A leucine stands out among the small alanines and valines along one strand of this target, a putative alpha-mannosidase from Actinomycetes. The binder set against it is a 92-residue minibinder. All the structures and changes in binding that follow come from computation, with nothing measured.

Target: MTGGVAEVAALVAVDRDAVVATAVKPADDGSGDVVVRLHEAHGGRVRATLTADFEVADVTATDLLERPPPETPPYDGRRVALRLRPFELVTLRLRRVRAR

Starting binder: MSLKEKVELYKKEAEKVFRDYLKKRFPGAPGSLELIAYEDAVQIVINVNGKPIVGAHPAESVEDIKRGVLKLLKYIEEGDYDAVQESFAKRR

Folding the sequences together gives this model.
Amino acid sequence: MTGGVAEVAALVAVDRDAVVATAVKPADDGSGDVVVRLHEAHGGRVRATLTADFEVADVTATDLLERPPPETPPYDGRRVALRLRPFELVTLRLRRVRAR
Amino acid sequence: MSLKEKVELYKKEAEKVFRDYLKKRFPGAPGSLELIAYEDAVQIVINVNGKPIVGAHPAESVEDIKRGVLKLLKYIEEGDYDAVQESFAKRR
């Protein structure tokens, strides 16, 4: 059917080559949320825009174990605004806007 | 087979796909495509006229890597590339 398993895989794009996404995967809880593990790789402070191939309903950032943190990166549509310190590691949890 | 080995298997095909795309969409422009294996994602680095766009996609198979490359090219083709390039130029 349309939207089968092969179509659940998500692309994220980042507009700075200093930001490296080392993991893109579905969340372990079966929610359909996408988990992205990111770090800054050049040793500098960076601002970047992450763009998902889906509209984002919610964003959570964690530094360990993908647990919900108190801080939420700004987002609009498919875009998430990131600010990373040198070599900072961030895990994002992205919730899709669902048609059903 | 490791993700690094899968990247090496697909690398030449990916370069051909990108060269064909580049010739069609940005004729005469220099460009490159790199694939970089990480534990749980392939990173796809496309450069056109010195302007990078970096995609990341899950990859358990060579077919997943192919899908990631094609999705990133489609993202660029649909006009979002200009918005990403402009955003990149503003972020310093």

That leucine is Leu11, and the binder's His57, Lys71 and Leu72 rest against it. Nearby, the binder's second and third strands pair with target strands through backbone hydrogen bonds. Each trial alters the current lead, initially this starting design, and is judged against it.

Can A41V/I53F/V54A be regarded as beneficial for engaging the target?

Result: No, it is predicted to be detrimental, and its placement is uncertain. The binder's Ala41 hydrogen-bonds through its backbone to target Thr22 and lies against Ala23, while its Val54 pairs with target Val14. Valine at 41 may crowd the pairing, though shrinking Val54 or enlarging the peripheral Ile53 could also matter.

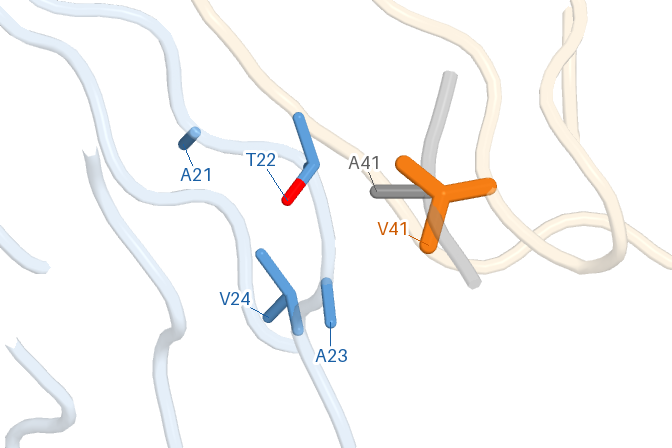
A41V near target Thr22 and Ala23, with the old side chain gray, the new one orange and target residues blue. These views use one predicted model apiece and draw its polar contacts as dashes; the text goes by what most predictions agree on, which may be fewer bonds.

Is K71H/D80R likely to make the binder stickier?

Result: No, likely far less sticky, with no dependable bound arrangement. Lys71, on the binder's second helix, lies along target Leu11, hydrogen-bonds to the Ala9 backbone and forms a salt bridge with Asp53. Histidine is shorter and mostly uncharged, so probably cannot do all this. The binder's Asp80 has no steady contact here, but its charge reversal may contribute.

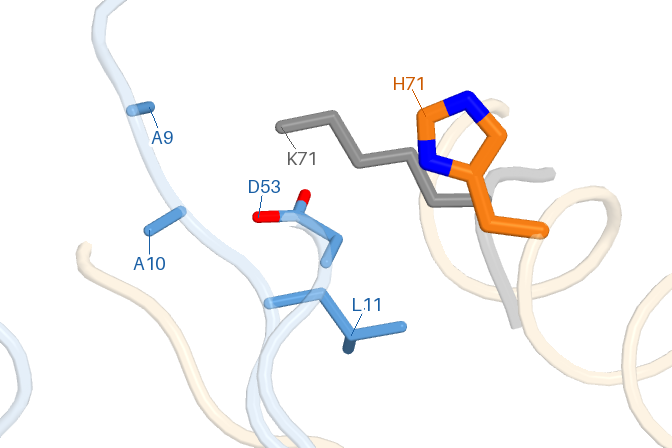
K71H overlaid on the earlier pose, near target Ala9, Leu11 and Asp53.

What is the verdict on L72Y/Y75I: a help, a hindrance or neither?

Result: A large predicted hindrance, leaving the complex ill-defined. On that same binder helix, Leu72 meets target Leu11, and Tyr75 covers target Ala13, Thr51 and Arg78. Tyrosine may be too bulky at 72, and isoleucine may fail to replace the broad ring at 75.

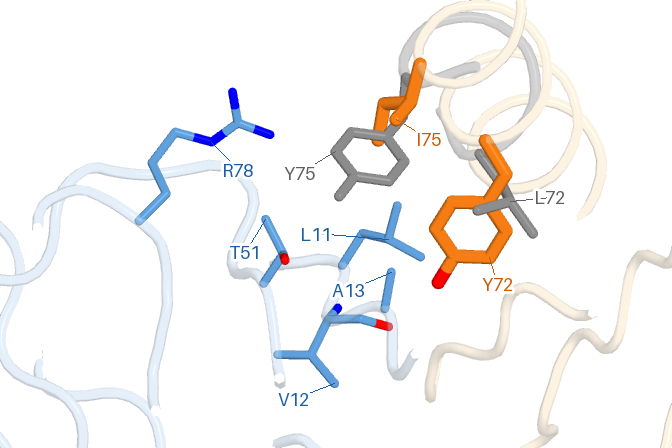
L72Y and Y75I overlaid on the earlier pose, near target Leu11, Ala13 and Thr51.

Should H57F/K71V/F88Y be considered a gain-of-binding variant?

Result: No, it is predicted to lose binding heavily and cannot be placed reliably. Both of the binder's altered neighbors of target Leu11, 57 and 71, become hydrophobic, but valine cannot form lysine's salt bridge, a plausible cost. Phe88, on the binder's third helix, has no steady contact to lose.

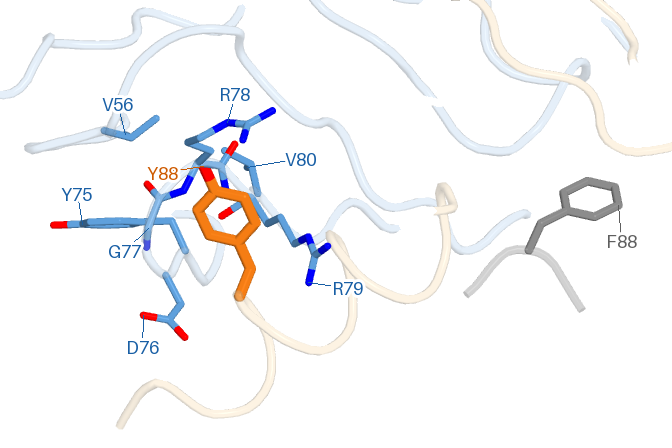
F88Y overlaid on the earlier pose, near target Tyr75, Asp76 and Arg78.

Can A41L/L72R/R91G be regarded as beneficial?

Result: No, it is computed to be very detrimental, with no convincing docking. Leucine adds bulk at binder position 41, where the strands meet, and arginine at 72 brings charge toward the greasy target Leu11. Either could be responsible; the binder's Arg91 has no regular partner at this stage.

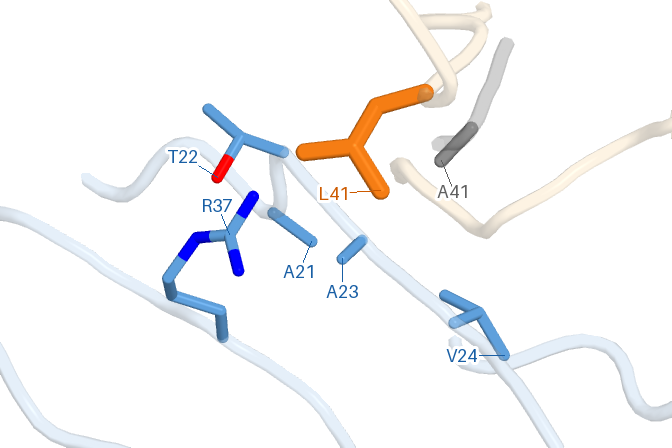
A41L overlaid on the earlier pose, near target Thr22 and Ala23.

Is A41W/K71M/D80Q likely to make the binder stickier?

Result: No, likely much less sticky, and the model is unsure where it sits. Tryptophan probably overfills the binder's alanine-sized space beside target Ala23. Methionine keeps much of Lys71's length but lacks its charge for target Asp53. The effect of neutralizing binder Asp80 cannot be separated out.

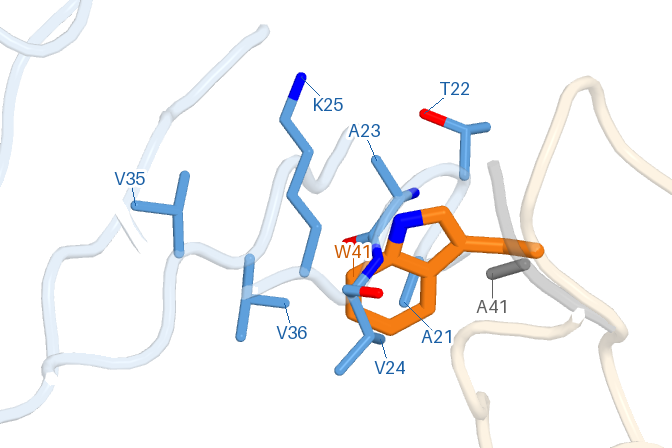
A41W overlaid on the earlier pose, near target Thr22, Ala23 and Val24.

Is L72F/Y75E/F88P a help, a hindrance or neither?

Result: A major hindrance in the prediction, with no settled complex. Glutamate replaces the binder's ring over target Ala13 and Thr51 with a charge, not far from the acidic Asp53. Phenylalanine may also crowd target Leu11, and proline may distort the binder's third helix.

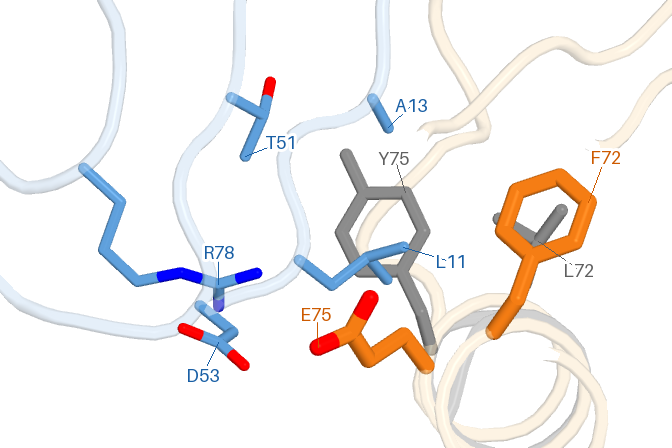
Y75E and L72F overlaid on the earlier pose, near target Leu11, Ala13, Thr51 and Asp53.

Should A41G/P52Y be considered a gain-of-binding variant?

Result: No, a steep loss is predicted, and the geometry is doubtful. Crowding cannot explain glycine, which instead removes the methyl group touching target Ala23 and loosens the strand. Position 41 may need alanine's particular size, although replacing binder Pro52, which only grazes target Asp17, could also disturb the fold.

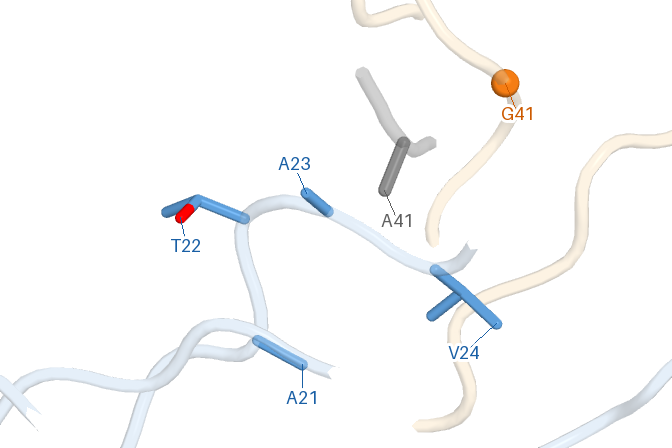
A41G near target Thr22 and Ala23.

Can A41T/Q43F/Y75T be regarded as beneficial?

Result: No, it is expected to be strongly detrimental, and no trustworthy placement emerges. Threonine is branched and larger than alanine at binder position 41, yet much smaller than tyrosine at 75, so both may fit poorly. Phenylalanine also adds bulk where the binder's Gln43 just brushes target Val20 and Ala21.

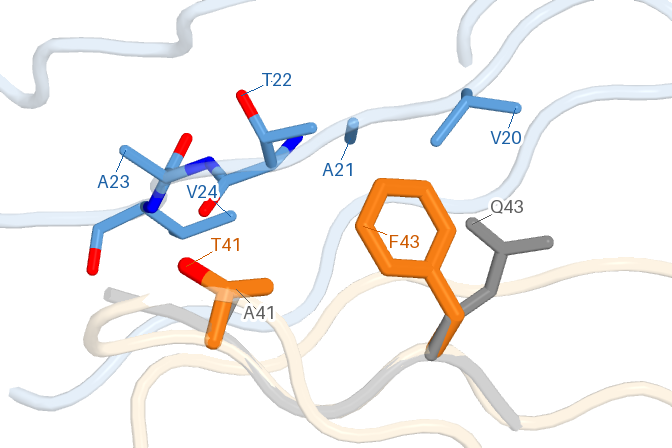
Q43F and A41T overlaid on the earlier pose, near target Val20, Ala21, Thr22 and Ala23.

Is D40K/G55K likely to make the binder stickier?

Result: No, likely far less sticky, with its position unresolved. The binder's Asp40 pairs through its backbone with target Thr22 and Val24, and lysine there might repel the target's Arg37. At Gly55, a long side chain may not fit so close to the target's Leu11 to Ala13 stretch.

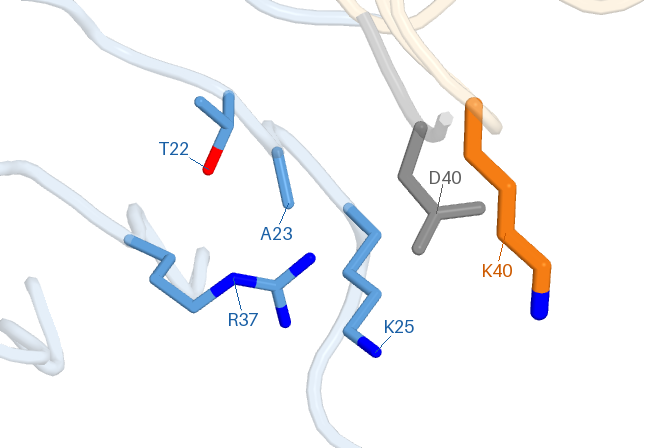
D40K overlaid on the earlier pose, near target Thr22, Lys25 and Arg37.

What is the verdict on D64E/Y75F: a help, a hindrance or neither?

Result: A predicted help, and it becomes the current lead. The binder's Phe75 still covers target Ala13 and Thr51, though the hydrogen bond to Thr51 and the contact with Arg78 go. That suggests the ring matters more than the hydroxyl. Binder position 64 has no steady contact either way, while Asp80 gains a backbone hydrogen bond to target Arg79. Neither substitution can take sole credit.

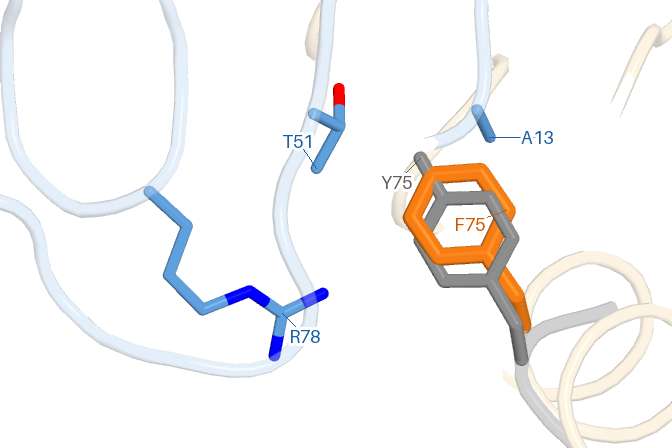
Y75F near target Ala13, Thr51 and Arg78.

Should Y38E/V42A/F75Y be considered a gain-of-binding variant?

Result: No, predicted binding is about neutral, and the current lead stays. The restored Tyr75 covers the same target residues as phenylalanine. In a binder loop, Glu38 keeps target Thr22 but loses Val20, and position 42 remains out of contact. The binder's Glu39 gains a salt bridge to target Arg37 while its Lys71 loses the one to Asp53, so the changes may cancel.

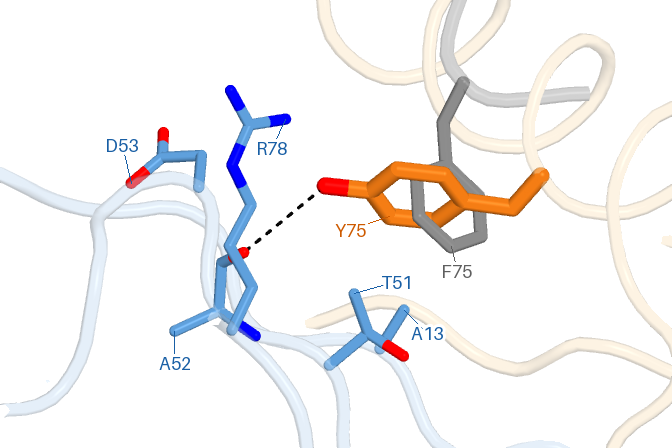
F75Y near target Ala13, Thr51 and Asp53.

Can D80S/Q85A/F88R be regarded as beneficial?

Result: No, it is modelled as detrimental. In the current lead, the binder's loop residue Asp80 forms salt bridges with target Arg78 and Arg79. Serine retains only the backbone hydrogen bond, which probably explains part of the loss. Binder positions 85 and 88 have no steady contacts before or after, but the distant backbone bond between its Asp40 and target Val24 also disappears.

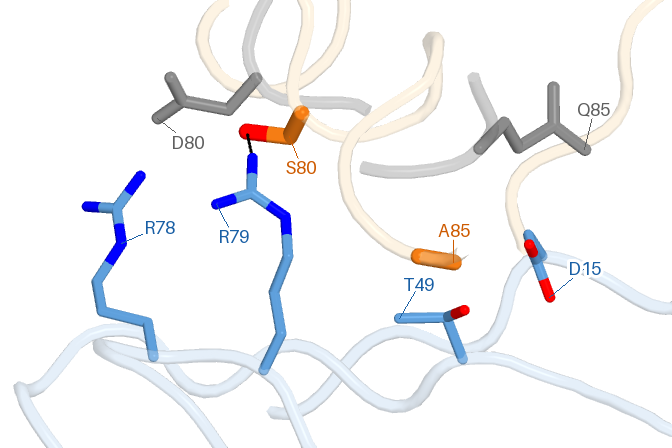
D80S and Q85A near target Asp15, Arg78 and Arg79.

Is V54K/H57M/F88Y likely to make the binder stickier?

Result: Yes, likely stickier, and all three substitutions enter the current lead. The binder's Lys54 keeps the backbone pairing with target Val14 but loses contact with Asp17. Flexible, nonpolar Met57 stays against target Leu11. Tyr88 now reaches target Arg47, Ala48 and Ala81 and hydrogen-bonds to the Leu82 backbone. That added surface may help, although F88Y also appeared in the unfavorable fourth trial and is never tested alone.

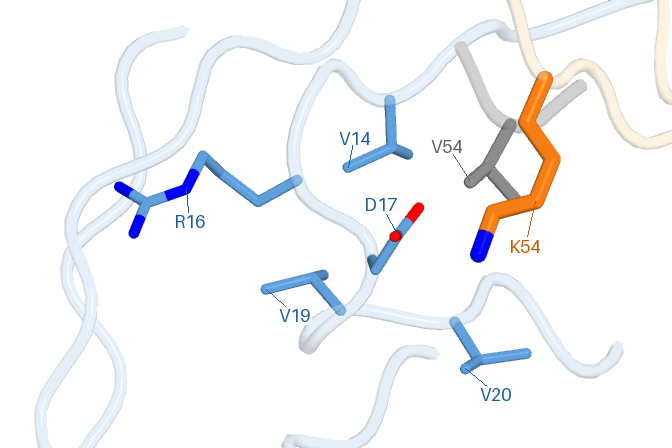
V54K near target Val14, Arg16 and Asp17.

Is Y38L/K54Y/Q85H a help, a hindrance or neither?

Result: A help by prediction, and it is carried forward as the current lead. The binder's Tyr54 keeps the backbone pairing and spreads over target Val14, Asp15, Arg16 and Asp17, the most evident source of the gain, though unproven. Leu38 preserves the packing on target Val20 and Thr22, while His85 gives up glutamine's contact with target Asp15.

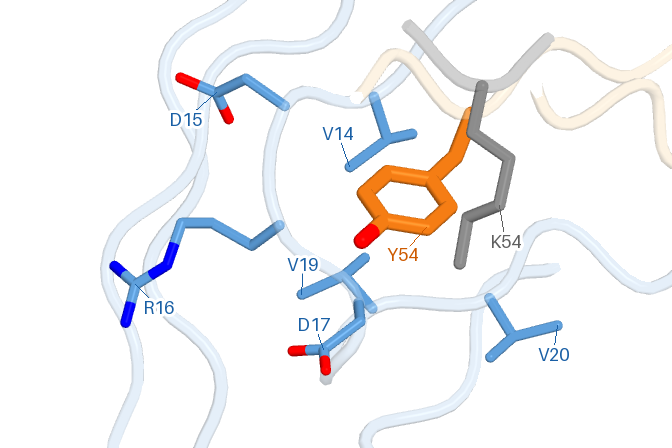
K54Y near target Val14, Asp15, Arg16 and Asp17.

Should A56V/F75W/Y88D be considered a gain-of-binding variant?

Result: No, it is predicted to lose binding. The binder's Val56 adds contact with target Ala21 and Val24, and its Trp75 extends to Leu11 and Ala52. Yet the backbone bonds from binder Asp40 to target Val24 and from Ala41 to Thr22 vanish, suggesting that extra bulk pries the strands apart. Asp88 also forfeits tyrosine's packing, which in this lead involves target Pro74 and Ala81.

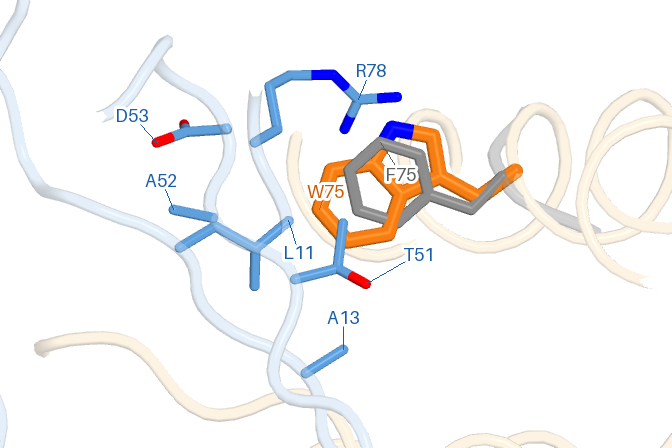
F75W near target Leu11, Ala13, Thr51 and Asp53.

Can A56K/M57R/E64T be regarded as beneficial?

Result: No, it is computed to be severely detrimental, with no credible bound structure. The binder's Ala56 pairs with target Val12 and its Met57 touches Leu11, so long, charged replacements probably clash with this nonpolar stretch. Threonine may also be too short to keep the contact Glu64 now makes with target Ala9.

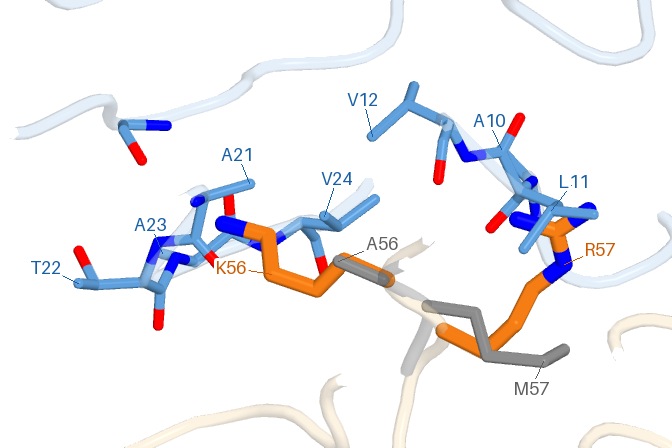
A56K and M57R overlaid on the earlier pose, near target Leu11, Val12 and Val24.

Is L38H/Y54H/L72Q likely to make the binder stickier?

Result: No, likely far less sticky, and the modelled binder shifts to a different position. Its His38 now meets target Phe87, its His54 meets target His39, and its Gln72 merely skims target Leu64. Making these packing residues more polar may undermine their original fit against target Val20, Val14 and Leu11, respectively.

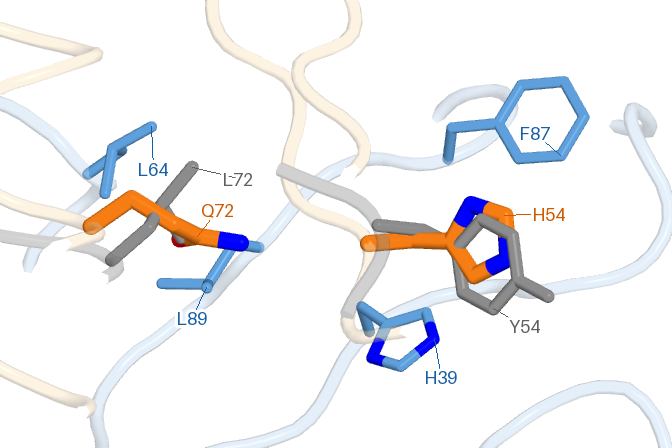
Y54H and L72Q near target His39, Leu64 and Phe87, with the old binder overlaid on the new pose.

The best design overall comes from the fifteenth trial and carries Y38L/V54Y/H57M/D64E/Y75F/Q85H/F88Y. It is predicted to bind far better than the start, with a confidently modelled interface.

Final binder: MSLKEKVELYKKEAEKVFRDYLKKRFPGAPGSLELIALEDAVQIVINVNGKPIYGAMPAESVEEIKRGVLKLLKFIEEGDYDAVHESYAKRR

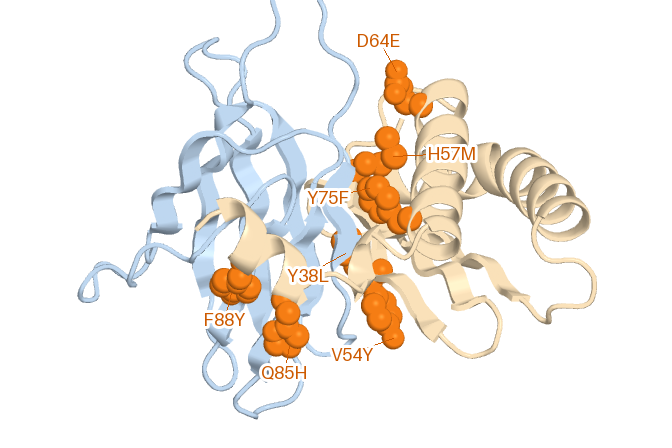
The final complex, with the target pale blue, the binder pale orange and side chains that differ from the start as orange spheres.

What, then, does this target want? Because substitutions always come in groups, preferences at single positions remain inferences. The predictions favor intact backbone pairing from binder positions 40, 41, 54 and 56, with small alanines at 41 and 56 and a broad tyrosine at 54. Around target Leu11 they favor methionine at 57, leucine at 72 and lysine at 71, whose charge also reaches Asp53. Binder position 75 suits phenylalanine or tyrosine over target Ala13 and Thr51, while leucine at 38 and tyrosine at 88 pack at the margins. Acidic side chains suit binder positions 39 and 40, facing target Arg37, and 80, facing Arg78 and Arg79. The predictions argue against removing those charges, bringing new charged groups onto the nonpolar surface around Leu11, and adding bulk where it costs the strands their hydrogen bonds.